The target is a Tram-like protein.

Target sequence: MNNFNDYLQKHKLFLQIFDLSKLTRKKNLICHTTQNHLIFQYTGKTRFLLKDALNLKELSEKILSSEEKILILHTNAPLCSKAKNYLINEGFLIL

Starting minibinder sequence: QSSFSPEQRREFARFVREFRRENPGLSKKEVVLYAYLAFHEEHGIRGSSESREIIRAALEELQ

This is the structural model for those sequences.
């Protein structure tokens, strides 16, 4: 994680942690913002289902309200094809 | 918005290789995420289609 922070500083990337505790009780979801991106990291190992994708979109709408940012889901977990297709259709970049 | 030019693609490919070499503990997906974000910060906002192309190029470079 020190390499990650050093990389950010070297390239002047300003990742700010967005506190999700008032919007969700999920502890396996981390959110960062930049000027142009809203970045969700799902740290769980269980398959990411359509229900999870629907909840993630709803969460992004609460966070952004009237703002527009490029939405990103970053996860190493398996991603159900219905969930993947839904998120892509809603404008998410999936990494 | 301009397309992801052949010159930008070559520069990006070099950057992705160097970043991976400098950070051997990062996963491929972490490398792709950070390379994409750095590209956006250096070159400005891109449309969703171009953003997907940039991500694809980074994944291909790491294959």

All structures and effects on binding described here come from computational prediction rather than measurement.

## Round 1: positions 19 and 52

Replacing two binder residues, F19L and R52Q, is expected to enhance affinity. In helix 1, Leu19 lies against the target's Tyr7, as phenylalanine did. In helix 3, Arg52 hydrogen-bonded to the backbone of target Ile88, whereas the shorter Gln52 rests on target Leu93 and bonds to the backbone of Ile94. Glutamine's amide may suit this strand, though either replacement could be responsible. Both enter the working design.

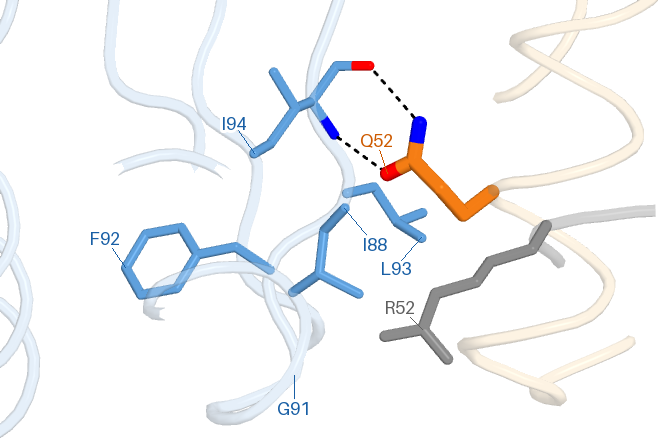
R52Q near target Ile88, Leu93 and Ile94, with the old side chain gray, the new one orange and target residues blue. Here and below, any dashes link polar atoms that lie close in one sampled model; the text goes by what most predictions agree on, which may be fewer bonds.

## Round 2: positions 23 and 32

N23D with V32L gives a poorer predicted binder. Loop residue 23 only grazes the target's Asn3 and Phe4 in either form. In helix 2, Val32 sat against target Leu95, but Leu32 finds no lasting contact. The longer side chain may fit badly, although the new charge could also matter. Neither is kept.

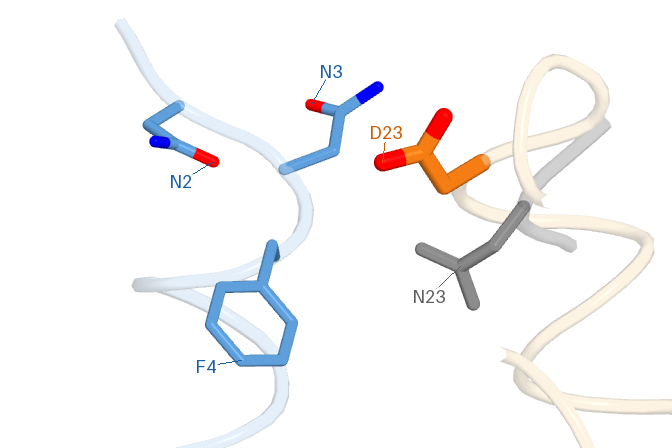
N23D beside target Asn2, Asn3 and Phe4.

## Round 3: position 19

The single replacement L19P ranks worse and is dropped. Pro19 still touches the target's Tyr7, so a lost contact here is not the explanation. Proline lacks the backbone amide hydrogen that helices depend on, and it probably strains helix 1.

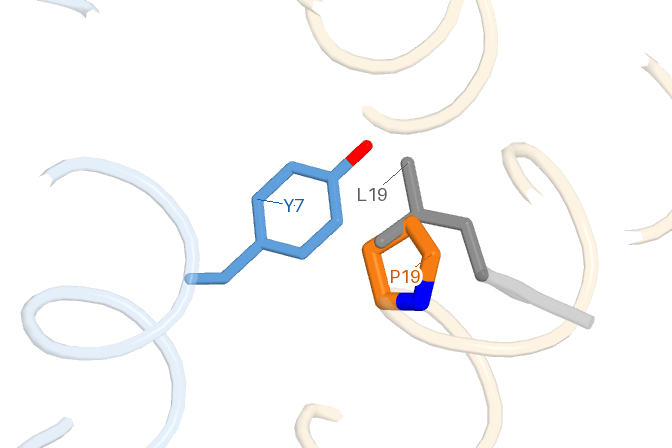
L19P next to target Tyr7.

## Round 4: positions 22 and 29

With E22R and K29Q, the design is far less likely to bind, by the model, and no reliable complex emerges. Binder Glu22 had no stable partner. Lys29, in helix 2, lay along the target's His74 and Leu95 and hydrogen-bonded to the backbone of Thr75 and Leu95. Losing lysine's reach and charge is the likelier cause, but the pair is not separated. Both are discarded.

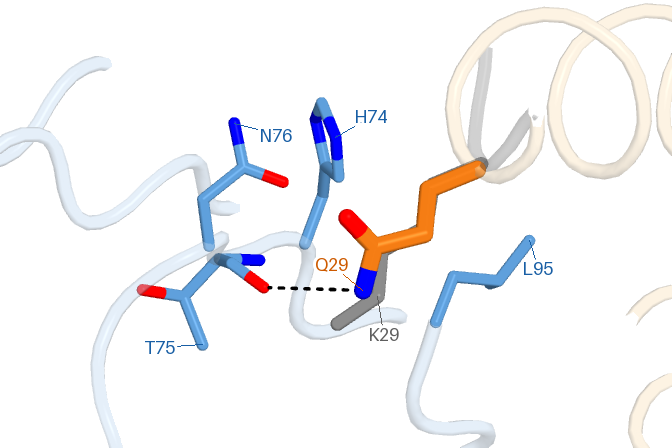
K29Q among target His74, Thr75, Asn76 and Leu95.

## Round 5: positions 37 and 52

L37I plus Q52N is inferior by the score. Ile37 retains leucine's contacts with the target's Leu13, His37 and Ile39 and adds Ile72, while Asn52 adds a hydrogen bond to the backbone of target Phe92. However, binder Tyr36 no longer nestles against target His37 and Ile72. New contacts can evidently come at a neighbor's expense, which may explain the result. The working design is unchanged.

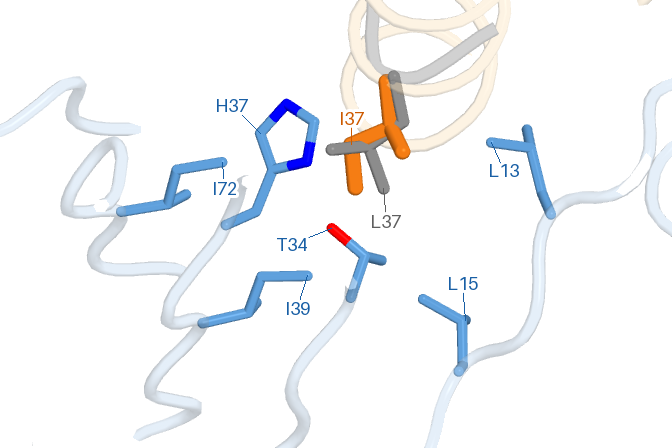
L37I with target Leu13, His37, Ile39 and Ile72.

## Round 6: positions 34 and 36

Y34R and Y36K together are expected to reduce affinity sharply, and the model cannot place the binder with confidence. Tyr34 covered the target's Phe4 and Leu15, and Tyr36 covered its His37, Ile72 and Leu93. Putting charges on these largely nonpolar patches probably costs both packing and hydration. Both tyrosines stay.

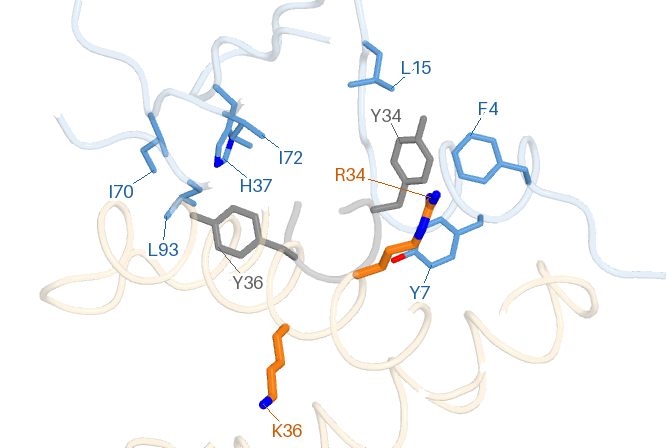
Y36K and Y34R laid onto the earlier design's pose, near target Phe4, Leu15, His37, Ile72 and Leu93.

## Round 7: positions 34 and 49

The variant carrying Y34M and S49K is a better predicted binder. Met34 keeps the contact with the target's Phe4 and trades Leu15 for Tyr7. Residue 49, in helix 3, has no regular partner before or after. Flexible, nonpolar methionine plausibly suits the target's aromatic rings, but its contribution is not isolated. Both replacements are carried forward.

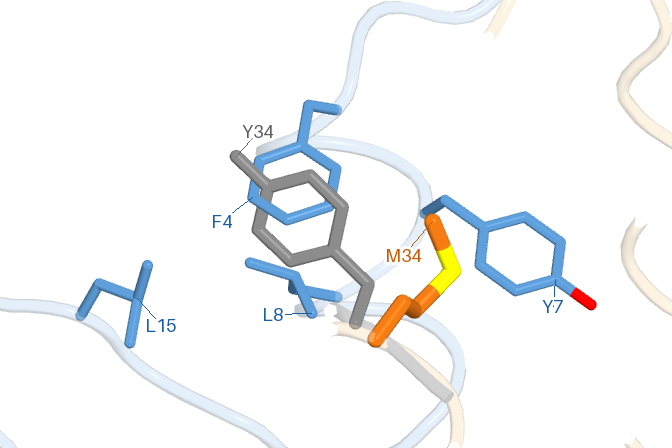
Y34M facing target Phe4, Tyr7, Leu8 and Leu15.

## Round 8: positions 19, 23, 36 and 55

Combining L19N, N23L, Y36H and I55M ranks far worse, with no dependable binding arrangement. Binder Leu19 and Asn23 had touched target Tyr7. Tyr36 had hydrogen-bonded to target His37 and covered Ile72 and Leu93, and Ile55 had met target Leu93 and Leu95. More polar side chains at 19 and 36 may weaken the hydrophobic interface, but the blame cannot be divided. All are rejected.

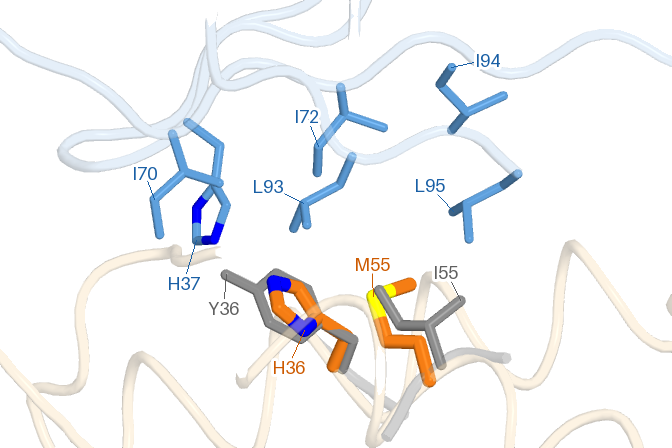
Y36H and I55M with target His37, Ile70, Ile72, Leu93 and Leu95.

## Round 9: positions 34 and 36

M34K with Y36W is markedly inferior by the score. Lys34 still reaches the target's Phe4 but loses Tyr7. Trp36 extends to target Ile70 while giving up tyrosine's hydrogen bond to His37. The cost may come from a charge beside aromatic rings, an oversized side chain at 36, or both. Neither is adopted.

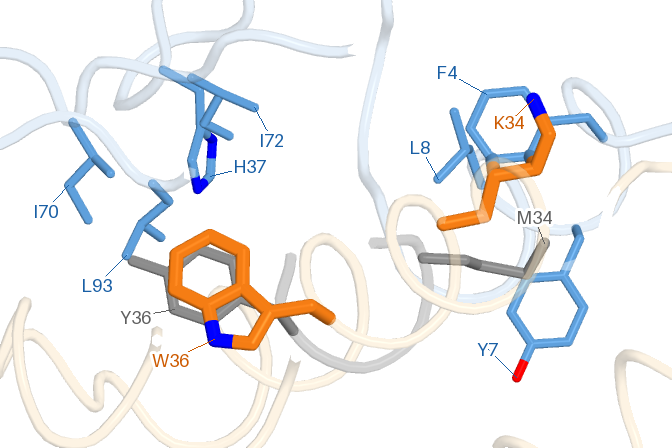
Y36W and M34K near target Phe4, Tyr7, His37, Ile70, Ile72 and Leu93.

## Round 10: position 55

On its own, I55L makes the design less likely to bind, by the model. Leu55 touches the same target residues as isoleucine, Leu93 and Leu95. Nearby, binder Ser51 loses a contact while Gln52 and Leu59 gain contacts, so there is no clear explanation. Ile55 remains in the working design.

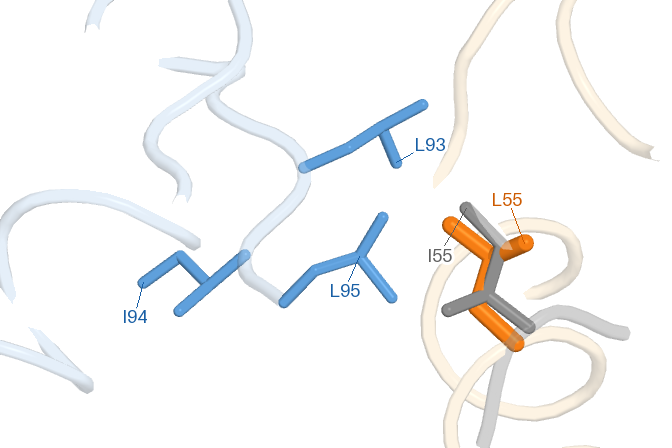
I55L against target Leu93, Ile94 and Leu95.

## Round 11: positions 35, 40, 41 and 55

The set A35E, H40S, E41T and I55L is superior by the score. Alanine at 35 had no consistent contact, but Glu35 hydrogen-bonds to the target's Tyr7, whose hydroxyl is a natural partner for a carboxylate. Ser40 exchanges histidine's packing against target Asn36, His37 and Ile70 for a hydrogen bond to His37, which binder Tyr36 releases. Thr41 and Leu55 keep their predecessors' partners.

Since I55L alone ranked worse, the helix 2 replacements probably supply the gain or change the setting for Leu55. All four join the working design.

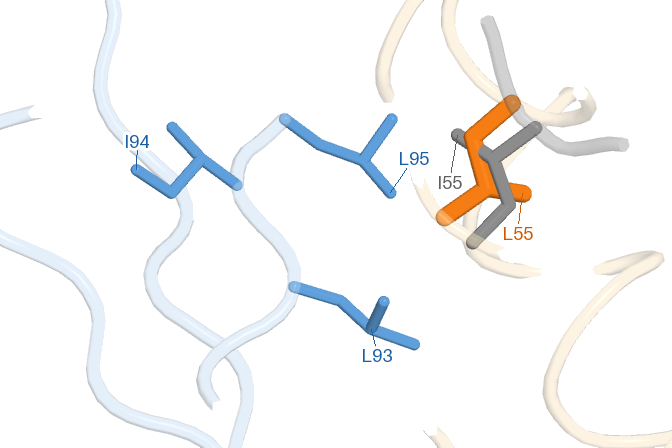
I55L alongside target Leu93, Ile94 and Leu95.

## Round 12: positions 19 and 29

Introducing L19E and K29E yields a much poorer predicted binder. Glu19 stays against the target's Tyr7, but Glu29 loses both the hydrogen bond to the backbone of target Thr75 and the contact with Leu95. A carboxylate cannot donate a hydrogen bond as lysine does, which points toward position 29, though Glu19 may contribute. Both are set aside.

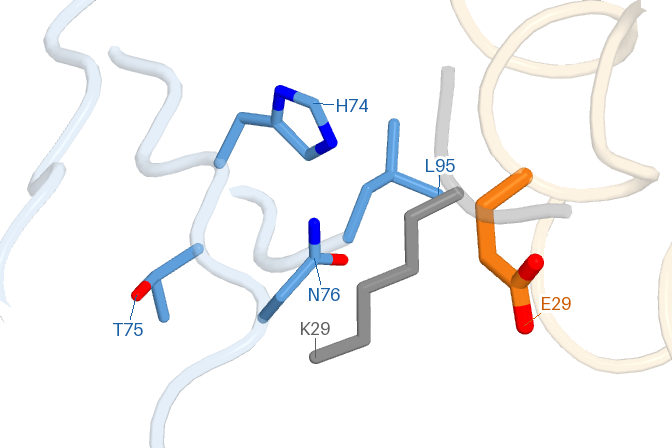
K29E near target His74, Thr75, Asn76 and Leu95.

## Round 13: positions 34 and 36

M34Y with Y36F ranks about the same. Tyr34 touches the target's Phe4 but not Tyr7, and Phe36 covers target Ile70, Ile72 and Leu93 just as tyrosine did. Barring effects that cancel, the hydroxyl at 36 seems dispensable here, and methionine has no clear advantage over tyrosine at 34. The working design stays as it is.

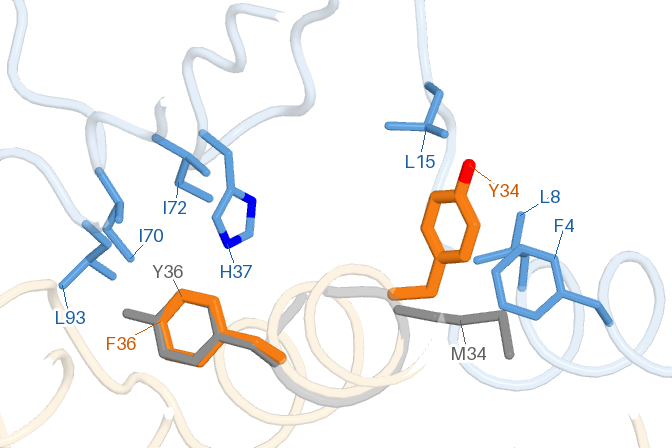
Y36F and M34Y with target Phe4, Leu8, Ile70, Ile72 and Leu93.

## Round 14: positions 29, 33, 37 and 47

Together, K29G, L33A, L37G and G47A are expected to reduce affinity greatly, leaving the binder's placement uncertain. Besides Lys29, they remove Leu33, which contacted the target's Ile72, His74 and Leu95, and Leu37, which contacted its Leu8, His37 and Ile39. Loop residue Gly47 only skimmed the target. The smaller residues probably hollow out the interface, and glycines may also loosen helix 2. None is retained.

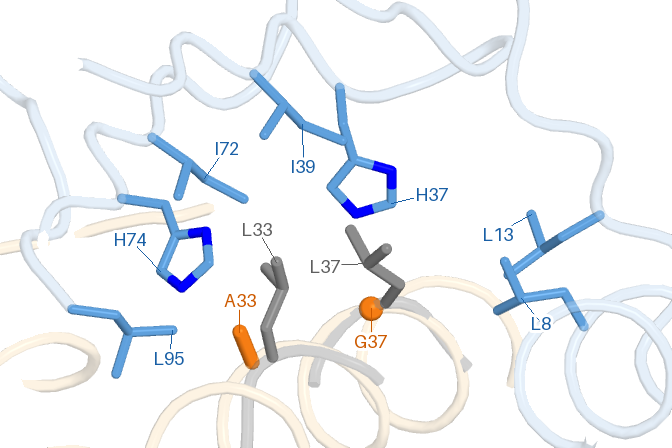
L37G and L33A laid onto the earlier design's pose, near target Leu8, His37, Ile39, Ile72, His74 and Leu95.

## Round 15: position 26

L26A makes the design more likely to bind, by the model. Leu26, in the loop before helix 2, had no persistent target contact, yet the smaller Ala26 sits against the target's Phe4. Binder Leu19 and Asn23 now reach that ring too, and Met34 gains target Met1 while losing Tyr7. Trimming the side chain appears to let the loop settle around Phe4. The replacement is kept.

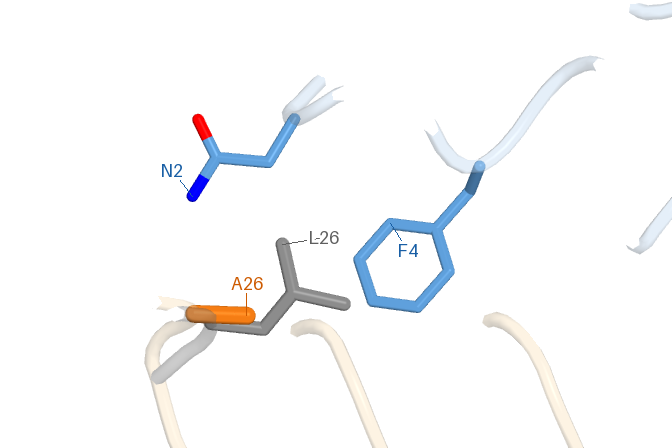
L26A beside target Asn2 and Phe4.

## Round 16: positions 23, 29, 32 and 37

A variant with N23Y, K29F, V32F and L37E ranks much worse and produces no trustworthy complex. Asn23 had touched the target's Phe4, Lys29 and Val32 its Leu95, and Leu37 its His37 and Ile39. The new rings may crowd these sites, Phe29 cannot make lysine's hydrogen bond, and Glu37 would bring charge to a nonpolar contact. Any of these could matter, and all are dropped.

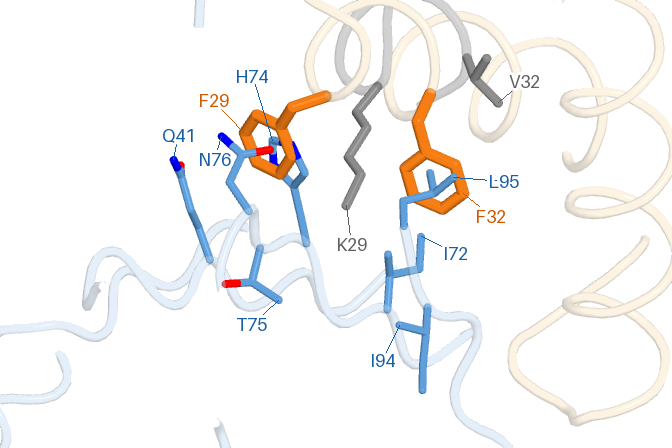
K29F and V32F laid onto the earlier design's pose, near target Ile72, His74, Thr75 and Leu95.

## Round 17: positions 36 and 53

Y36F with E53A leaves predicted affinity essentially unchanged. Phe36 again preserves the contacts with the target's Ile70, Ile72 and Leu93, and binder residue 53 engages nothing consistently in either form. As in round 13, the ring seems to matter more than its hydroxyl. Neither replacement is taken up.

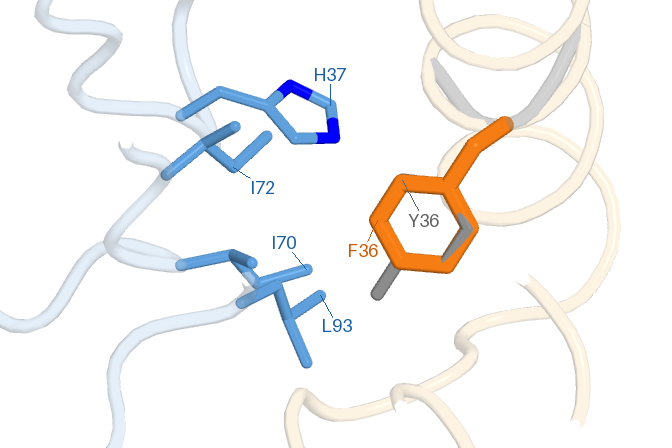
Y36F facing target His37, Ile70, Ile72 and Leu93.

## The resulting design

The best design is the one from round 15, carrying F19L, L26A, Y34M, A35E, H40S, E41T, S49K, R52Q and I55L. It is a far better predicted binder than the starting sequence, and its interface is modelled with confidence.

Final sequence: QSSFSPEQRREFARFVRELRRENPGASKKEVVLMEYLAFSTEHGIRGSKESQEILRAALEELQ

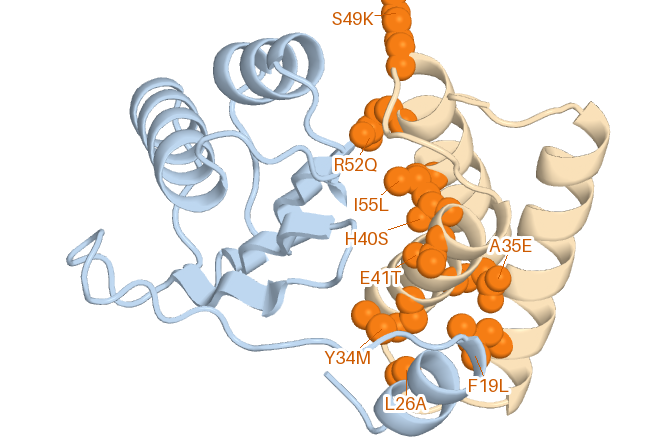
The final complex, with the target pale blue, the binder pale orange and side chains that differ from the start shown as orange spheres.

## What the predictions favor

Helix 2 carries most of the interface. The predictions favor nonpolar side chains against the target's strands: Val32 and Leu33 at target Leu95, Leu37 at target His37 and Ile39, and tyrosine or phenylalanine at 36 over target Ile70, Ile72 and Leu93. From helix 3, residue 55 covers target Leu93 and Leu95, with leucine favored only alongside other replacements.

Around the target's Phe4, the favored binder residues are Leu19, a small alanine at 26, and methionine or tyrosine at 34. Hydrogen bonds complete the fit: binder Lys29 to the backbone of target Thr75, Gln52 to that of Ile94, Glu35 to Tyr7 and Ser40 to His37. Every variant lacking Lys29 ranks far worse, although none changes it alone.

The predictions argue against proline at 19 and, on evidence from combined replacements, against charge at 34, 36 or 37, extra bulk at 32 or 36, and stripping the side chains from 33 and 37.